The target is the transcriptional antiterminator Rof from Pleurocapsales.

Target sequence: MSNYTPVSCELYDHLEAIATLKQECSLTYKQENGQWAKARGKIVDVYAADGADWCKLSDDTVIRLDQIEDFESN

Starting nanobody, numbered sequentially along the chain: EVQLQASGGGLVQAGGSLRLSCAASGSDFSIYSAAWYRQSPGKERELVAKSWSGRIYYADSVKGRFTISNDAAKNTVDLQMNSLKPEDTAVYYCNAKVISLSGTNIRIRSVWGQGTQVTVSS

Backbone model:
Amino acid sequence: MSNYTPVSCELYDHLEAIATLKQECSLTYKQENGQWAKARGKIVDVYAADGADWCKLSDDTVIRLDQIEDFESN
Amino acid sequence: EVQLQASGGGLVQAGGSLRLSCAASGSDFSIYSAAWYRQSPGKERELVAKSWSGRIYYADSVKGRFTISNDAAKNTVDLQMNSLKPEDTAVYYCNAKVISLSGTNIRIRSVWGQGTQVTVSS
Repeated sequence: MSNYTPVSCELYDHLEAIATLKQECSLTYKQENGQWAKARGKIVDVYAADGADWCKLSDDTVIRLDQIEDFESN
Repeated sequence: EVQLQASGGGLVQAGGSLRLSCAASGSDFSIYSAAWYRQSPGKERELVAKSWSGRIYYADSVKGRFTISNDAAKNTVDLQMNSLKPEDTAVYYCNAKVISLSGTNIRIRSVWGQGTQVTVSS
């Protein structure tokens, strides 16, 4: 069944599973300055703050989840 | 594969209303966020409305006139546009951030629909 806008806990559950399994992730996201960036690493934290949802990578990169354009885990 | 189809555009007189729909098709996916953008000739594409994680955003130029909503019966994300003005004339595009699973892998992708023309005559 296709789903509209998934609940935030479903996304959190998937990202927490990736962090628990220590999977390597590749992603493309939009920075605050409007430029696209790529990141590769493991997710070490997923949290809510300032009206948004965030993830933190092992290199301390912090990414707002709604700014992710492309994401893959392995 | 996930595809988005936008519809509902057309010609309407100022003060009128239109309802745009964005239908998602495909299998084995979930939508994290959905948004409507518009682009007028000579201008950059701008975000009009966005729904994600139980949150809603509207551009100041459309607040109180436009409403983004889910239509579970039609499996669409709709944009109800009321009190239309000539400056609302644009091509409207829907966008979704989708989550898909392939075995143990998780992928998030941004997917765009084709545009639908909205023309508001004075």

All structures, and the effects of every sequence change, are computed rather than measured.

Predicted binding of Rof by the nanobody after I108E and S110T deteriorates. In CDR3, Ile108 rests against the target's Leu11, Ile68 and Phe71, while backbone hydrogen bonds join it to Phe71 and join Ser110 to the target's Glu69. The variant has no reliable placement. Glutamate probably suits this nonpolar patch poorly, though threonine may contribute. The starting design remains the baseline.

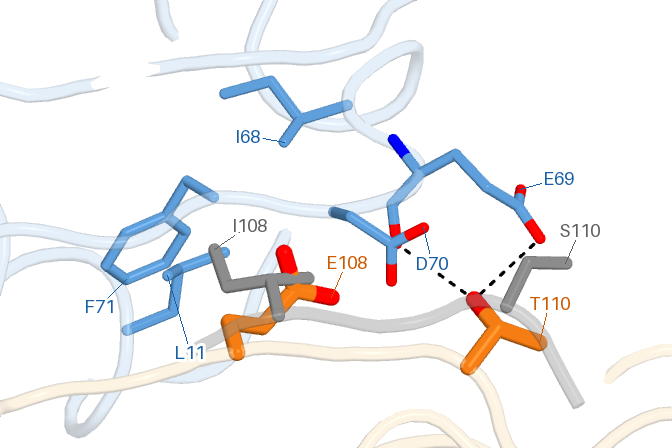
I108E and S110T near the target's Leu11, Ile68, Glu69 and Phe71, with old side chains gray, new ones orange and target residues blue. Here and below, any dashes link polar atoms that lie close in one sampled model; the text counts only contacts that most of the models share.

With W52V and S53M, predicted binding improves, and this variant becomes the baseline. Both swaps lie in CDR2. Valine keeps tryptophan's contact with the target's Asp66. Methionine trades serine's hydrogen bond to the target's Asp53 for packing against Cys9, Leu11, Tyr12 and Asp53, and the nanobody's Ile31, Tyr32 and Tyr57 gain hydrogen bonds to Rof's backbone. The broader packing plausibly helps, but neither swap is tested alone.

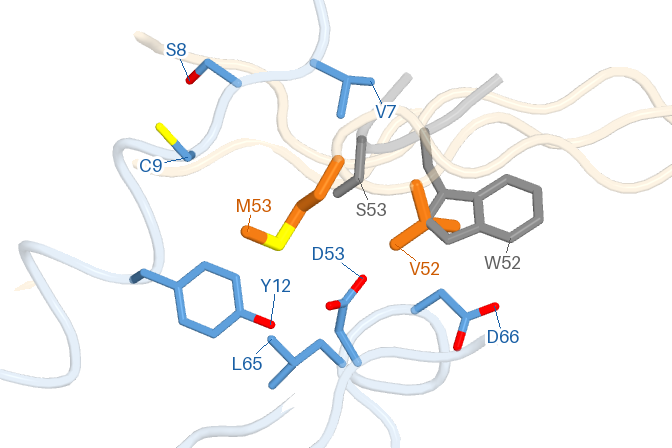
S53M and W52V near the target's Cys9, Tyr12, Asp53 and Asp66.

Due to I31Q and I108F, the modelled interaction is severely undermined, leaving the complex unresolved and the baseline unchanged. Ile31 in CDR1 lies against the target's Tyr4 and Val7, and Ile108 against Ile68 and Phe71. Glutamine adds polarity at one nonpolar contact and phenylalanine adds bulk at the other, so either could be responsible.

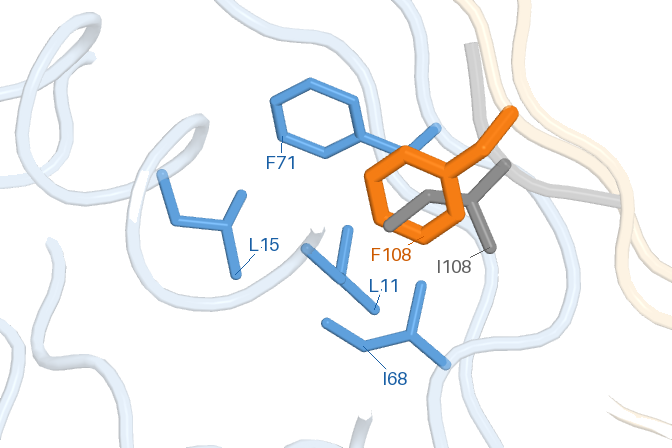
I108F among the target's Leu11, Leu15, Ile68 and Phe71.

I31K within CDR1 strongly disfavors predicted binding. Besides touching the target's Tyr4 and Val7, Ile31 forms a backbone hydrogen bond with Ser8. Lysine alone is enough to make the docking uncertain, which suggests that this baseline depends on isoleucine's fit beside Rof's N-terminal segment. The swap is dropped.

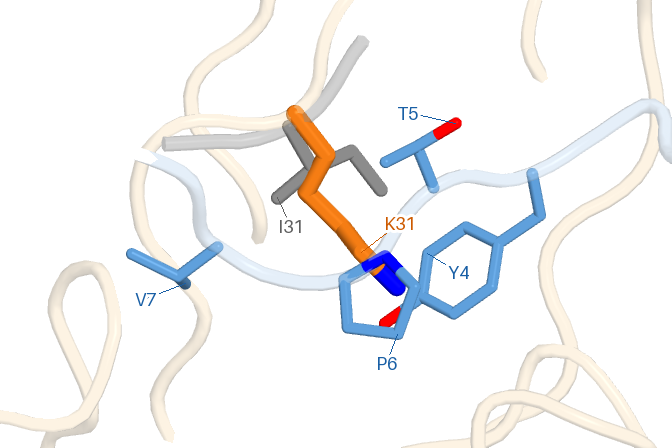
I31K laid onto the earlier design's pose, beside the target's Tyr4 and Val7.

Predicted binding after S27T and K97E deteriorates sharply, and no dependable complex emerges. Ser27 in CDR1 has no lasting contact with Rof, whereas Lys97 in CDR3 forms a salt bridge with the target's Glu69 and a hydrogen bond to the Ile68 backbone. Reversing the charge beside an acidic stretch is the likelier cause. Neither swap is kept.

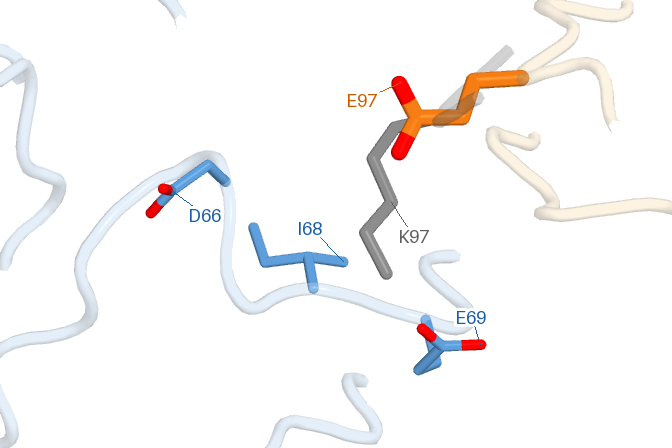
K97E near the target's Asp66, Ile68 and Glu69.

With F29R and Y57H, predicted binding weakens greatly, so the baseline stands. Phe29 in CDR1 leans on the target's Tyr4, and Tyr57 in CDR2 hydrogen bonds to the backbone of Gly51. Arginine replaces an aromatic contact with a charged group, and the shorter histidine may not reach Gly51. With the variant's position undefined, these explanations remain tentative.

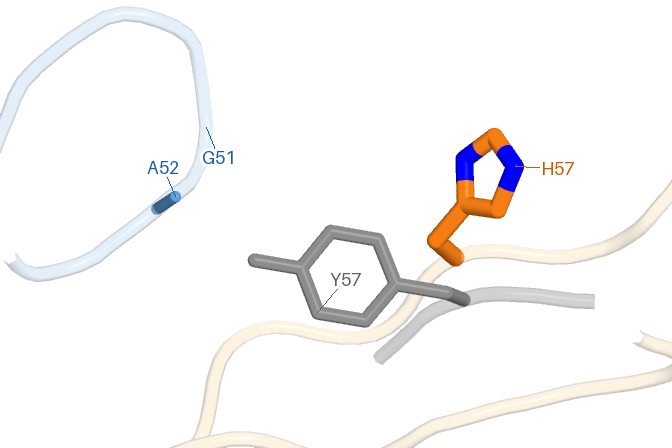
Y57H beside the target's Gly51 and Ala52.

Due to I31V and R55D, the computed interaction is badly undermined, and both swaps are discarded. Valine shortens the side chain facing the target's Tyr4 and Val7. Arg55 in CDR2 lies along the target's Gly51 and Ala52 and forms a salt bridge with Asp53, which aspartate would be expected to repel. No convincing arrangement is found for the pair.

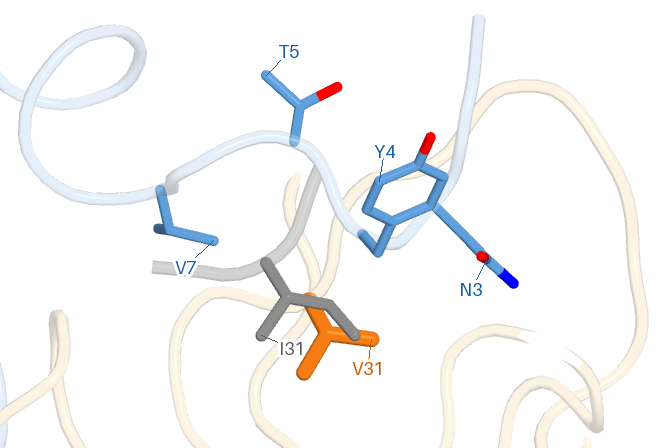
I31V near the target's Tyr4, Thr5 and Val7.

K50R with S51R within CDR2 strongly disfavors predicted binding. Lys50 pairs with the target's Asp66 but also sits near the positive Arg64, while Ser51 only grazes Val7. Two arginines could crowd this region and increase repulsion from Arg64, although the variant is placed too uncertainly to tell. The baseline is retained.

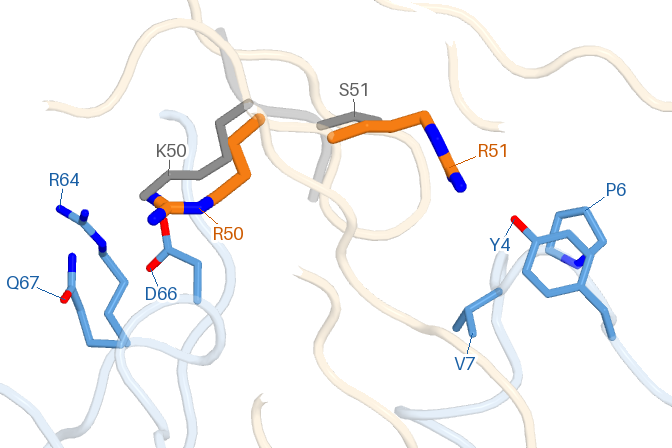
K50R and S51R near the target's Val7, Arg64 and Asp66.

Predicted binding after S27G and R107S deteriorates steeply, with no settled binding mode. Arg107 in CDR3 forms a salt bridge with the target's Asp70 and lies against Glu72, and serine offers neither the charge nor the reach. Glycine removes no steady contact, though it could loosen CDR1. Both are set aside.

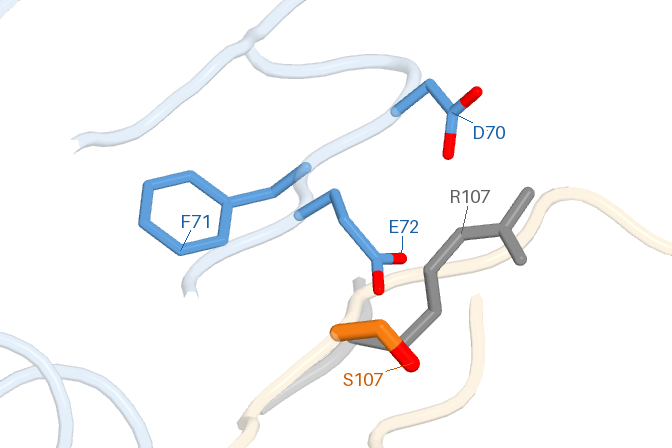
R107S beside the target's Asp70, Phe71 and Glu72.

With I31L and G54T, predicted binding weakens markedly, and the baseline stays. Leucine preserves the nonpolar character facing the target's Tyr4 and Val7 but branches differently. Gly54 in CDR2 makes no consistent contact, yet glycine can allow turns that threonine resists. The variant yields no trustworthy structure, and the contacts do not single out a cause.

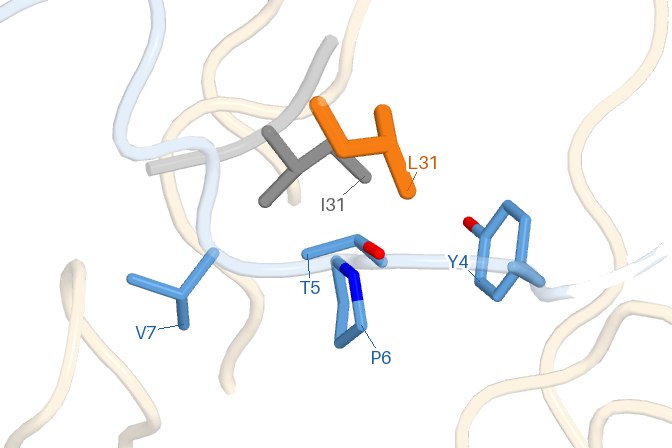
I31L near the target's Tyr4, Pro6 and Val7.

Due to I99Y, the predicted interaction is greatly reinforced, giving a new baseline. Ile99 in CDR3 touches the target's His14, whereas tyrosine packs against Glu10 and Leu11 on the same helix and hydrogen bonds to Glu10. Its broad ring probably covers the helix better. The nanobody's Leu101 also reaches Glu10, and its Met53 exchanges Leu11 for Ser8 and Leu65. Ile31 loses its hydrogen bond to the target's Ser8, and Asn105 its contact with Ser73.

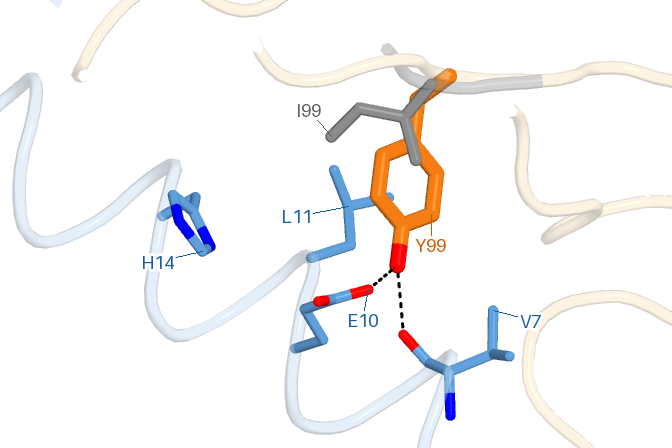
I99Y against the target's Glu10, Leu11 and His14.

M53R with T104Y within the binding loops strongly disfavors predicted binding, and neither is adopted. Arginine gains a salt bridge with the target's Asp53 and touches Val7, but gives up methionine's packing on Ser8, Tyr12 and Leu65. In CDR3, tyrosine keeps threonine's contact with the target's Leu21 but loses its hydrogen bond to Gln23, as does the neighboring Asn105. The added salt bridge apparently cannot offset the combined losses.

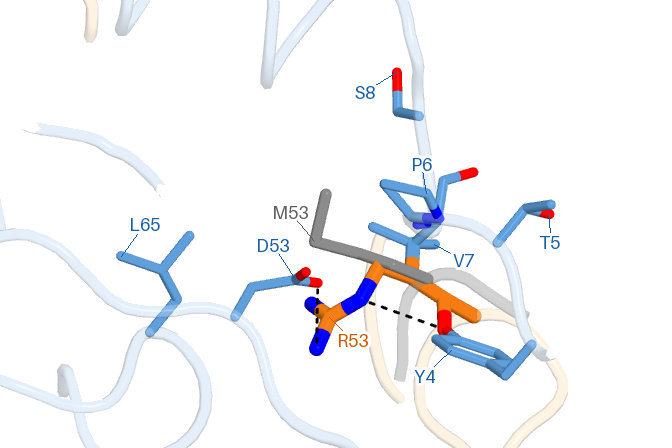
M53R near the target's Val7, Ser8, Asp53 and Leu65.

Predicted binding after R55G deteriorates substantially, leaving the baseline in place. Arginine's salt bridge with the target's Asp53 and its packing along Gly51 and Ala52 disappear, and glycine merely brushes Asn3, Thr5 and Gly51. Because this swap comes alone, it is good evidence that the long, positive side chain helps hold CDR2 against Rof.

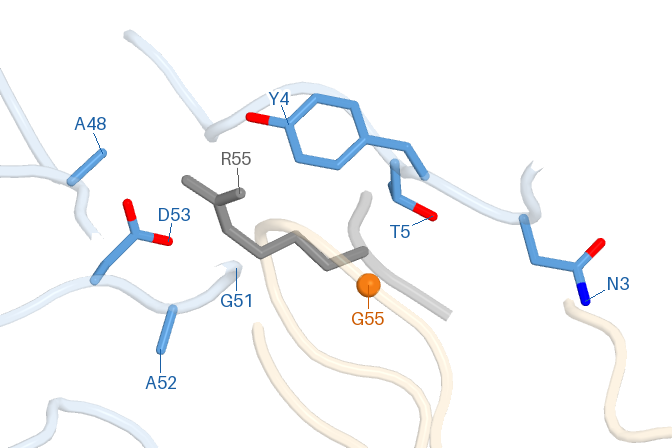
R55G near the target's Gly51, Ala52 and Asp53.

With K97H and I106L, predicted binding improves, and the pair enters the baseline. Histidine keeps lysine's hydrogen bond to the backbone of the target's Ile68 and adds one to that of Asp66. Leu106, also in CDR3, exchanges the target's His14 for Leu11 while retaining Leu15, Ile18, Phe71 and the hydrogen bonds to Ser73. Either the added bond or the more nonpolar setting could explain the gain. The nanobody's Tyr99 shifts from Glu10 to His14, so its hydrogen bond seems dispensable.

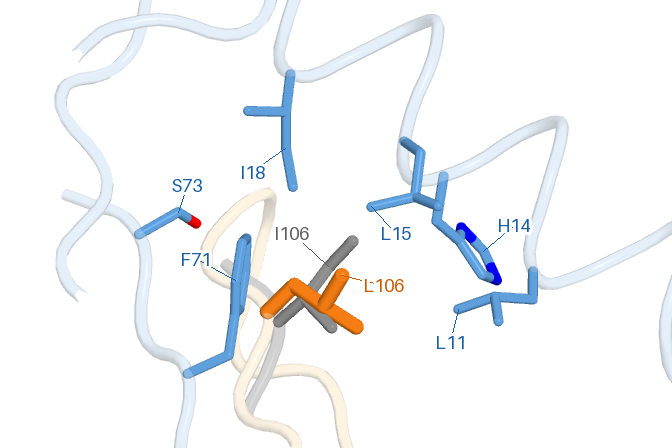
I106L among the target's Leu11, Leu15, Ile18 and Phe71.

Due to Y32T and Y99S, the modelled interaction is heavily undermined, and the baseline holds. Tyr32 in CDR1 covers the target's Leu11 and Leu65 and hydrogen bonds to the Leu65 backbone, while Tyr99 covers Leu11 and His14. Small polar residues at both sites probably leave Leu11 exposed, consistent with the lack of a well-defined complex.

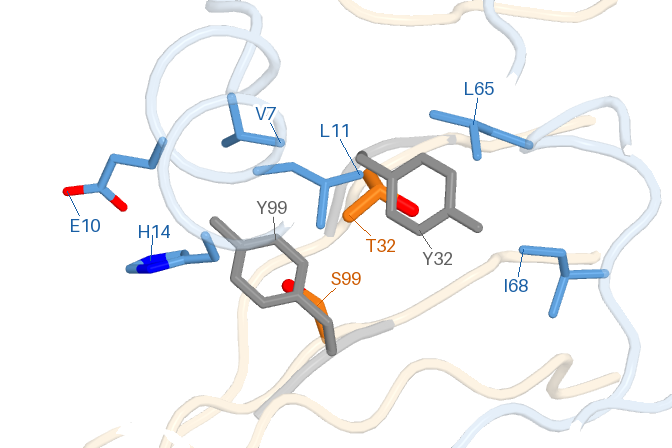
Y32T and Y99S laid onto the earlier design's pose, near the target's Leu11, His14 and Leu65.

Y32T with R107K within the binding loops strongly disfavors predicted binding, and the variant is not kept. Its docking is uncertain even with Tyr99 present and a positive charge retained for the target's Asp70. This casts suspicion on losing Tyr32's contacts with Leu11 and Leu65, though lysine may also imitate arginine's salt bridge imperfectly.

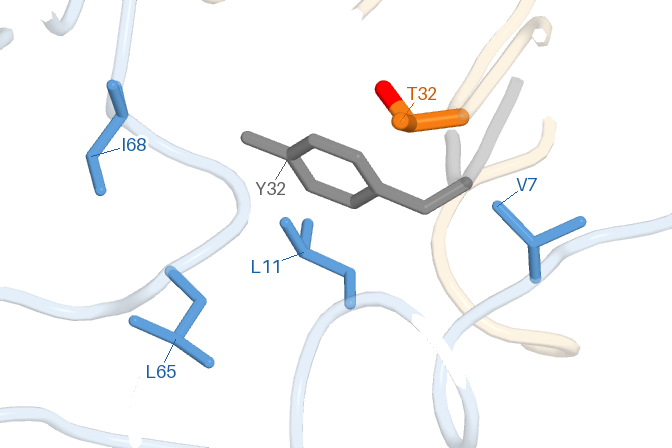
Y32T near the target's Leu11, Leu65 and Ile68.

Predicted binding after R55W and Y99R deteriorates drastically, so the baseline is unchanged. Tryptophan cannot replace Arg55's salt bridge with the target's Asp53, and arginine puts a charge where Tyr99's ring meets Leu11 and His14. No credible complex results, and both swaps may contribute.

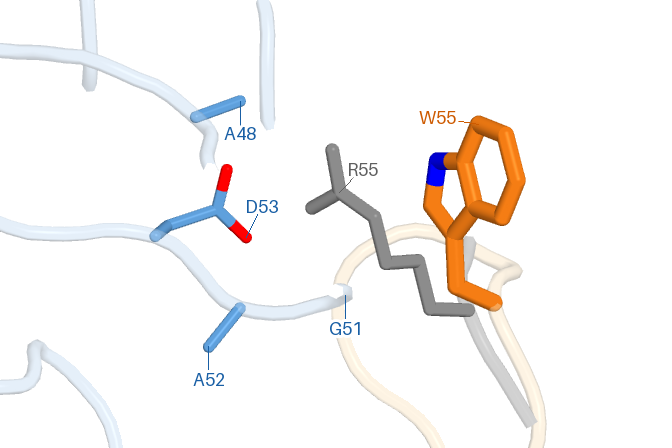
R55W laid onto the earlier design's pose, beside the target's Gly51, Ala52 and Asp53.

The best design carries W52V, S53M, K97H, I99Y and I106L. It has a confidently modelled interface and is predicted to bind far better than the starting nanobody.

Final sequence: EVQLQASGGGLVQAGGSLRLSCAASGSDFSIYSAAWYRQSPGKERELVAKSVMGRIYYADSVKGRFTISNDAAKNTVDLQMNSLKPEDTAVYYCNAHVYSLSGTNLRIRSVWGQGTQVTVSS

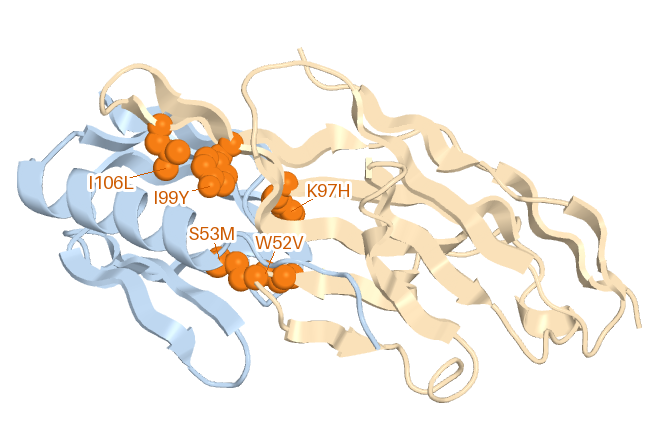
The whole final complex, with the target pale blue, the nanobody pale orange and side chains that differ from the start as orange spheres.

The predictions favor a binder that covers Rof's nonpolar surface around Leu11. The nanobody does so with aromatic rings at Tyr32 and Tyr99, flexible Met53 reaching toward the target's Tyr12, and aliphatic Leu106 and Ile108 against the patch that includes Leu15, Ile18, Ile68 and Phe71. Tyr99 has the clearest support from a single swap.

Around this patch, the predictions favor positive side chains facing Rof's acidic residues: Arg55 with the target's Asp53, Lys50 with Asp66 and Arg107 with Asp70, although only Arg55 is tested alone. CDR3 positions 106, 108 and 110 pair through their backbones with the target's Ser73, Phe71 and Glu69, and His97 supplies hydrogen bonds to the target's backbone nearby.

The computed outcomes argue against shrinking the tyrosines at 32 and 99, placing charges on the nonpolar patch, removing Arg55 or bringing acidic side chains near Rof's own. Ile31 is also best left alone, since every variant that alters it fares much worse, although it has no steady contact in the final model.